# Case Study: A Nanobody Against a Cyclic-Nucleotide-Binding Regulatory Protein from *Hahella*

The target is the cAMP-binding protein-catabolite gene activator and regulatory subunit of cAMP-dependent protein kinase, from *Hahella*.

Target sequence: MFLLGEHVASVEGLLEYVNSSARSLQRLLPPSPNNIELYPGTDLFTRIPRGHLCLVRRGMLSAVMDNRVAYILQPGDVAGIEGGIKAATVSYVCEDPVELDCFSPVAFQELMKENQQLSNTWQSYVVGLMTLFSHSYGDISKEQHRPQAGFTRYKPGDVIIRQGEEADNVYTMMKGDAKVFIDEQEVGEVHEGEIFGAIAALTNAPRNATVVAGNSCTVMAVPKTQFVSLIHAHPETCFHLLENMARTINDLNRRLTGDSAAL

Starting nanobody, numbered sequentially along the chain as the target is: QVQLVESGGGLVQAGGSLRLSCAASGFTFDDADMYWYRQAPGKEREWVAAIRLDTGATRYADSVKGRFTISRDNAKNTVYLQMNSLKPEDTAVYYCNVRIYPPTSPTRKYWGQGTQVTVSA

Predicted complex (target, then binder):
Amino acid sequence: MFLLGEHVASVEGLLEYVNSSARSLQRLLPPSPNNIELYPGTDLFTRIPRGHLCLVRRGMLSAVMDNRVAYILQPGDVAGIEGGIKAATVSYVCEDPVELDCFSPVAFQELMKENQQLSNTWQSYVVGLMTLFSHSYGDISKEQHRPQAGFTRYKPGDVIIRQGEEADNVYTMMKGDAKVFIDEQEVGEVHEGEIFGAIAALTNAPRNATVVAGNSCTVMAVPKTQFVSLIHAHPETCFHLLENMARTINDLNRRLTGDSAAL
Amino acid sequence: QVQLVESGGGLVQAGGSLRLSCAASGFTFDDADMYWYRQAPGKEREWVAAIRLDTGATRYADSVKGRFTISRDNAKNTVYLQMNSLKPEDTAVYYCNVRIYPPTSPTRKYWGQGTQVTVSA
């Protein structure tokens, strides 16, 4: 089995485990009278019913999901493990001719019952695949949870956020500063390094303030839909946001109560 | 040159036994899959048994399971089909077939000439 793209050393060890199990499957599985020569342009499961398990004897078979090659099966690998699961949408195609030995579900189960070593090897292969894909998913999930950085430069006086609009981004002030207005009244500032516009993302509410560039500034925009991904990938960034919110709440409470107490 | 020569066919009474042989030459014997097929008069050819020559792994059609045994002798480049408890329904021409998987070449398939097996009631 080959995974596409770059992967870490732990995935390489799992690949070898899977490939070792696949070599053993190829040795232990008997020949099938259901031999398929698959040619480019044809999906495997247009030639044979879904539910069949097809051992790659020769060539390279591409597993395709959502019009993308997800992984490549080599000799010893088995196509069709997803079986009759209707939610599973895997296509198997090739760029060069592929030879497969195919087994009906009933025939495959009988082979597993007749040979304990084959059954154990099959279990190792399936567990190896499950572990390989779980680790690969973990790595991909980290990358998908990275915020897509969008940088926008604003001139003095440009409106970054307008009160009343839908909140579709969270922002970080990378360079410069901005002023905050509520009902055209200046109520605060955004300083370099601060996160702003996050309250609307957390509360699913319209923008409660207008933010206007004070000086020329550079702002990083993260789409609202990726803000949850930022929390998952980089919790320390969200901790700083939570600290700033907590300080703001404390300052507001002191202003409401401290003015009374100071008197 | 790949050659497959079947032998051991003949006439036998129901309940009897025969052993078919397929002598093979012209390829690396331990890098191939070998099959027995049969064709009764007026019927399509059907698969009977298969063996992986490098490991000895075997598989049988349901109609012959428990009665027929496929085996190999790699020193003699020969595959056997031991047929026991023969029935009139087993009457057919039996063909040896090989699939060869060369490391750098396309898969190759060859057939023997066949041997007649007749099982009388």

The complexes described here, and the judgments of which variant binds better, come from computation and not from experiment.

## 1. T55I and P102T

Scored with T55I and P102T together. Verdict: a predicted loss, and a large one. In the parent sequence, T55 in CDR2 lies against the target's R27, and its side chain hydrogen-bonds to that residue's backbone. P102 in CDR3 contributes a hydrogen bond from its own backbone to the target's R58. The double variant has no reliable modelled placement, so its new contacts cannot be read. One likely factor is that isoleucine, with no polar group in its side chain, cannot replace threonine's hydrogen bond. The share owed to P102T remains unknown. The parent sequence is unchanged.

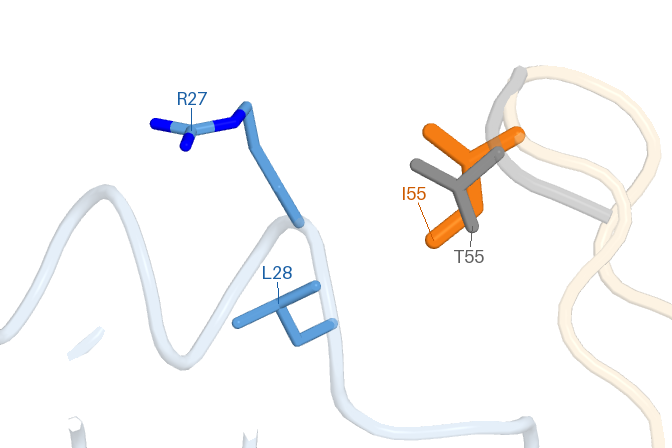
Close-up of T55I near target residues R27 and L28, with the old side chain in gray, the new one in orange and the target's residues in blue. Each close-up shows one of several predicted models, with close polar atoms joined by dashes; the text goes by what most predictions agree on, which may be fewer bonds.

## 2. T58S

Against the target, the T58S variant is predicted to perform better than the parent sequence. Position 58 is in CDR2, at the margin of the interface, where threonine only grazes the target's P30. Serine, which is threonine without its methyl group, grazes the same proline in the same way. The listed contacts therefore do not explain the gain. S58 is carried forward into the parent sequence.

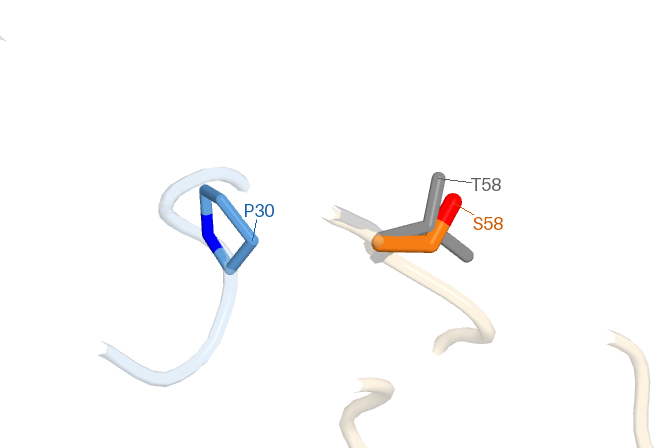
Close-up of T58S beside target residue P30, with the old binder laid onto the new pose.

## 3. D33W and R59Y

Predicted binding to the target, given D33W and R59Y, drops sharply. D33 in CDR1 sits against the target's P31 and forms a salt bridge with R57, although the acidic D101 is also close by. R59 in CDR2 rests on P30 and L111. No dependable pose emerges for the pair. Tryptophan is large and uncharged, so it cannot keep the salt bridge to R57, which probably contributes to the loss. What R59Y does by itself is not shown. The parent sequence stays as it was.

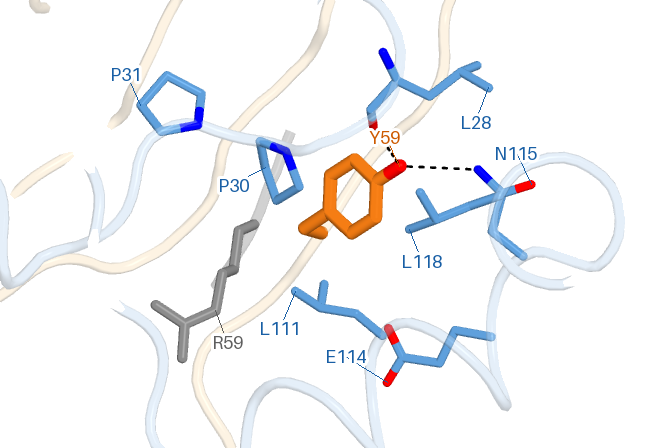
Close-up of R59Y among target residues L28, P30, P31, L111, E114, N115 and L118.

## 4. D33E and T104V

Shown here is the nanobody carrying D33E and T104V, which by prediction underperforms the parent sequence by a wide margin. D33 again starts from its contact with the target's P31 and its salt bridge to R57. T104, in CDR3, has only a marginal contact with R58. The model gives no trustworthy placement for the variant. Glutamate keeps the negative charge but is one carbon longer than aspartate, so charge alone may not satisfy this site. Because T104V came along with it, that reading is tentative. Neither mutation is kept.

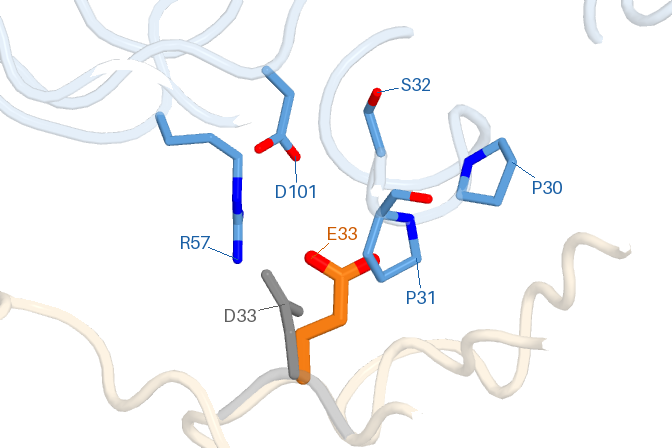
Close-up of D33E near target residues P30, P31, S32, R57 and D101, with the variant laid onto the earlier design's pose.

## 5. Y101N and T107P

Of the two, the parent sequence and the variant with Y101N and T107P, the better predicted binder of the target is the parent sequence, by a large margin. Y101 and T107 both belong to CDR3. Tyrosine lies over the target's R57 and E99, whereas asparagine makes only slight contact with R58 and E99. P107 still rests on E99, as threonine did. Elsewhere, the binder's D33 loses its salt bridge to R57, and its R99 moves close to that same arginine, placing two positive charges near each other. The loss of the broad aromatic ring at position 101 is a plausible cause, though the two mutations are not separated. The parent sequence stands.

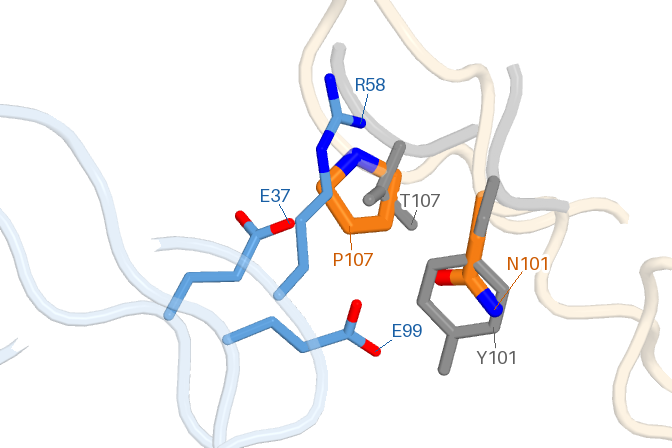
Close-up of T107P and Y101N near target residues E37, R58 and E99, with the old binder laid onto the new pose.

## 6. D33V and Y35Q

With D33V and Y35Q in place, the nanobody is predicted to underperform the parent sequence badly. Both positions are in CDR1. D33 supplies the salt bridge to the target's R57. Y35 lies on P31, and its side chain hydrogen-bonds to the backbone of S32 and to N35. The variant's pose is too uncertain to show what replaces these contacts. Valine has no charge to offer R57, and glutamine has no aromatic ring to lay on P31, so either change could do harm. The round cannot divide the loss between them, and both are dropped.

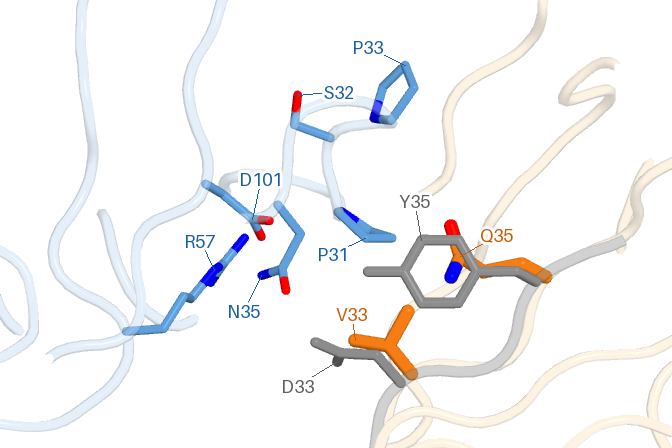
Close-up of Y35Q and D33V near target residues P31, S32, P33, N35, R57 and D101.

## 7. S58D and R59P

Scored with S58D and R59P. Verdict: a large predicted loss. These neighbors are in CDR2. S58 scarcely meets the target's P30, while R59 lies along P30 and L111. No convincing bound arrangement is predicted for the variant. Proline is shorter than arginine and restricts the backbone, which may disturb this stretch of the loop, but S58D adds a negative charge at the same time and could share the blame. The parent sequence keeps S58 and R59.

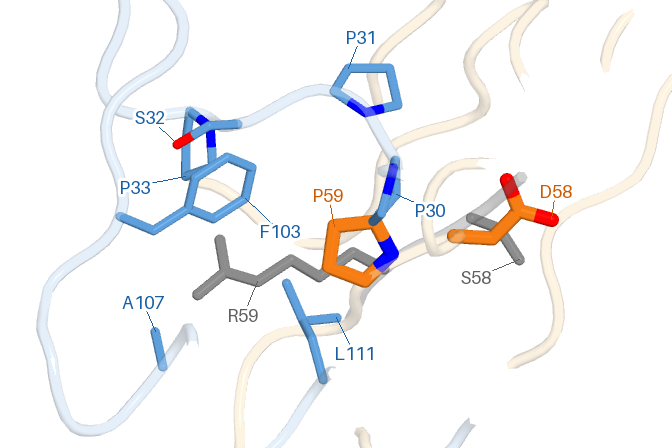
Close-up of R59P and S58D near target residues P30, P31, S32, P33, F103, A107 and L111, with the variant laid onto the earlier design's pose.

## 8. D33R and S58F

Against the target, the variant with D33R and S58F is predicted to perform far worse than the parent sequence. D33 pairs with the target's R57; S58 sits at the edge, near P30. The model again offers no dependable placement. Arginine at position 33 reverses the charge, so a side chain that attracted R57 becomes one that should repel it. That is a reasonable explanation, but the separate effect of S58F is untested. The parent sequence does not change.

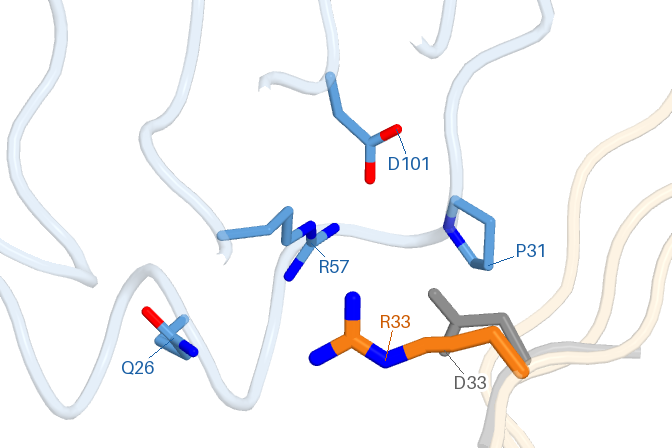
Close-up of D33R near target residues Q26, P31, R57 and D101.

## 9. S105T

Predicted binding to the target, given S105T, stays about level. S105 is in CDR3, where its backbone, not its side chain, hydrogen-bonds to the target's R58. T105 keeps that bond. Small shifts appear elsewhere: the binder's R52 now touches R27, and its D62 is no longer close to the like-charged E110. Since the key contact at position 105 comes from the backbone, a modest change of side chain would be expected to matter little. With no gain to carry forward, the parent sequence retains S105.

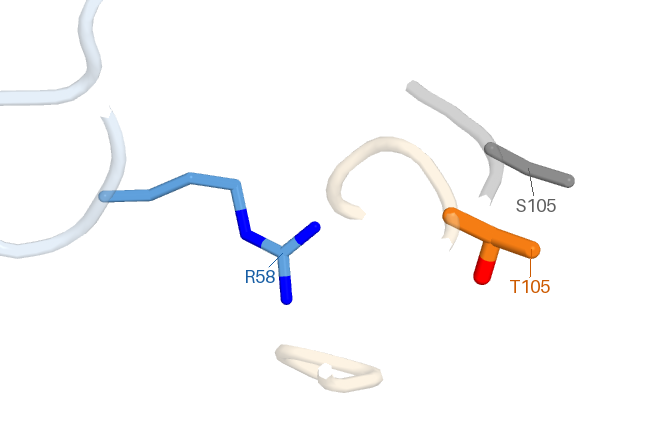
Close-up of S105T beside target residue R58.

## 10. S58Y and S105G

Shown here is the nanobody carrying S58Y and S105G, which by prediction outperforms the parent sequence. In CDR2, Y58 still only skims the target's P30, much as serine did. In CDR3, G105 preserves the backbone hydrogen bond to R58 despite having no side chain. The binder's T107 also gains a hydrogen bond to E99. That extra polar contact may help, but the contacts do not show which mutation brings it about. Both Y58 and G105 enter the parent sequence.

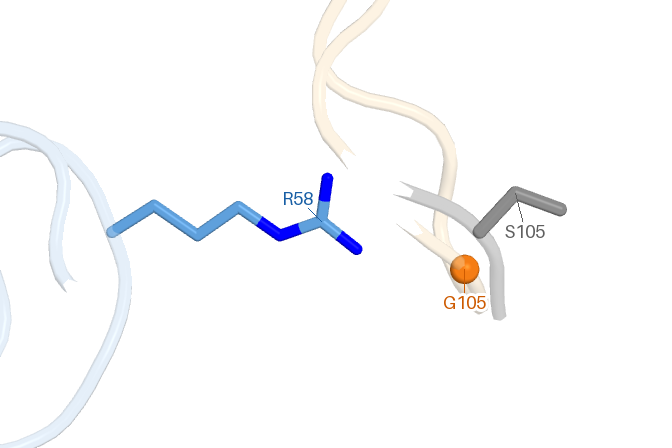
Close-up of S105G beside target residue R58.

## 11. Y35T and R52Q

Of the two, the parent sequence and the variant with Y35T and R52Q, the better predicted binder is the parent sequence, and the gap is large. Y35 in CDR1 covers the target's P31 and hydrogen-bonds to N35 and the backbone of S32. R52 in CDR2 hydrogen-bonds through its side chain to the backbones of Q26 and L29, and forms a salt bridge with D101. In the variant the nanobody settles in a different pose, with T35 hydrogen-bonded to Y39 and Q52 against R47. Losing tyrosine's ring and arginine's charge together may weaken the original arrangement, but neither can be singled out. Both mutations are discarded.

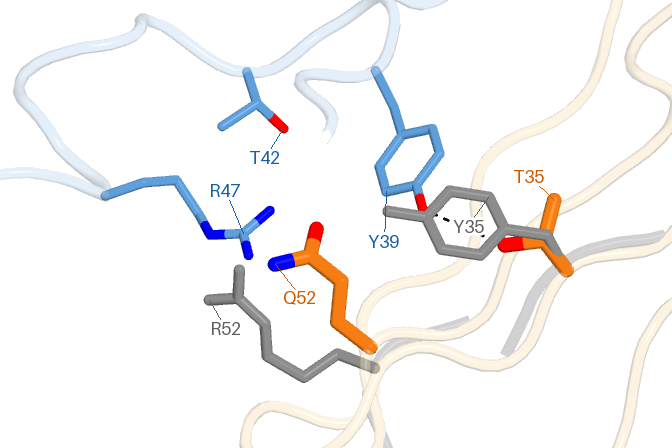
Close-up of R52Q and Y35T near target residues Y39, T42 and R47, with the old binder laid onto the new pose.

## 12. D33W and Y58I

With D33W and Y58I in place, the nanobody is predicted to fall far short of the parent sequence. D33 holds its salt bridge to the target's R57 and its contact with P31, while Y58 makes slight contact with P30. The variant has no reliable pose. As before, tryptophan cannot supply the negative charge that faces R57, a likely part of the problem. Y58I removes an aromatic ring at the margin, and its contribution is unresolved. D33 and Y58 remain.

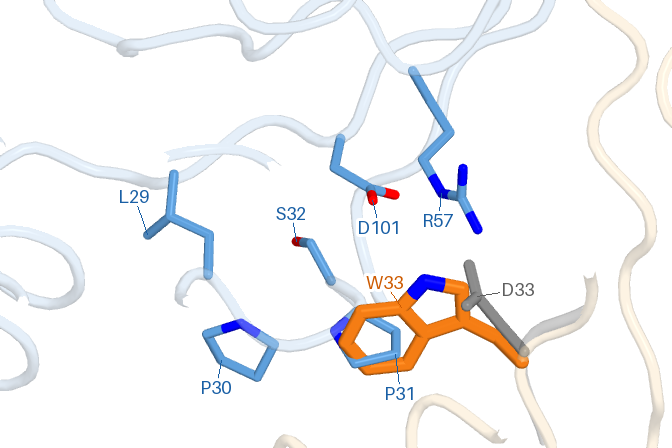
Close-up of D33W near target residues L29, P30, P31, S32, R57 and D101, with the variant laid onto the earlier design's pose.

## 13. R59N and Y101F

Scored with R59N and Y101F. Verdict: a predicted gain. N59 in CDR2 still rests on the target's P30 and L111, as arginine did. F101 in CDR3 stays against R57 and E99 but gives up its contact with R58. Around them, the binder's Y35 adds contact with S32, and its R99 gains a salt bridge with D101 while losing a hydrogen bond to N35 and coming near the like-charged R57. The binder's D31 also loses a salt bridge with R57. Phenylalanine keeps the aromatic ring, which may be what position 101 chiefly needs. The gain belongs to the pair, and both mutations join the parent sequence.

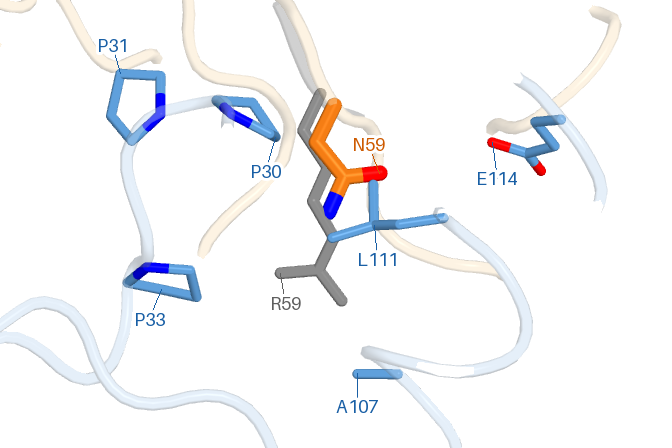
Close-up of R59N near target residues P30, P31, P33, A107, L111 and E114.

## 14. R52L

Against the target, the R52L variant is predicted to perform far worse than the parent sequence. R52 in CDR2 lies on the target's P31, and its side chain hydrogen-bonds to the backbone of Q26, even with the positive R57 nearby. No confident placement is found for L52. Leucine has no polar group with which to make that hydrogen bond, which probably matters more than any relief from the like charge. Here the mutation stands alone, so the predicted loss belongs to R52L itself. The parent sequence keeps R52.

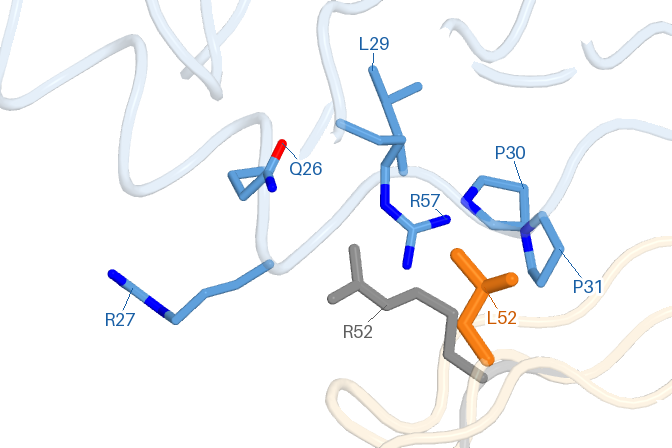
Close-up of R52L near target residues Q26, R27, L29, P30, P31 and R57, with the variant laid onto the earlier design's pose.

## The best design

The best design overall is the one from round 13, predicted to bind far better than the starting nanobody. It differs from the start by T58Y, R59N, Y101F and S105G.

Final nanobody sequence: QVQLVESGGGLVQAGGSLRLSCAASGFTFDDADMYWYRQAPGKEREWVAAIRLDTGAYNYADSVKGRFTISRDNAKNTVYLQMNSLKPEDTAVYYCNVRIFPPTGPTRKYWGQGTQVTVSA

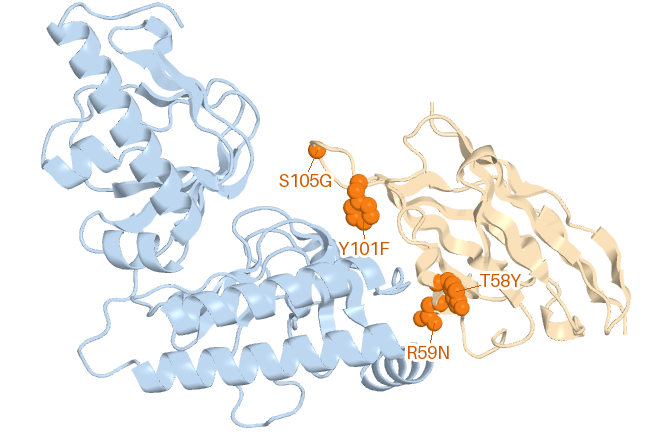
The whole final complex, with the target in pale blue, the binder in pale orange and the side chains that differ from the start as orange spheres.

## What this target wants from a binder

The predictions favor a binder that covers the target's proline-rich loop, P30 to P33, while meeting the charged strand residues R57, R58, E99 and D101.

The clearest single lesson is at position 52: keep arginine, since leucine alone brings a large predicted loss. At position 33, aspartate is the safest choice. Tryptophan, glutamate, valine and arginine all accompany large losses, though always alongside a second mutation. Position 35 favors tyrosine, which combines an aromatic surface for P31 with hydrogen bonding, and position 55 favors a small side chain that can hydrogen-bond to the backbone of R27. Support for both comes only from paired mutations.

Position 101 appears to need an aromatic ring: phenylalanine is part of a gain, asparagine part of a loss. Position 105 works through its backbone, and serine, threonine and glycine all preserve its bond to R58. Position 59 accepts asparagine within a winning pair, whereas tyrosine and proline appear only in losing ones. Position 58 is harder to read. Serine improves on threonine, and tyrosine joins a later gain, yet the contacts barely change.

Above all, the predictions advise against giving up the negative charge facing R57, the hydrogen-bonding arginine at position 52, or the aromatic surface at position 101.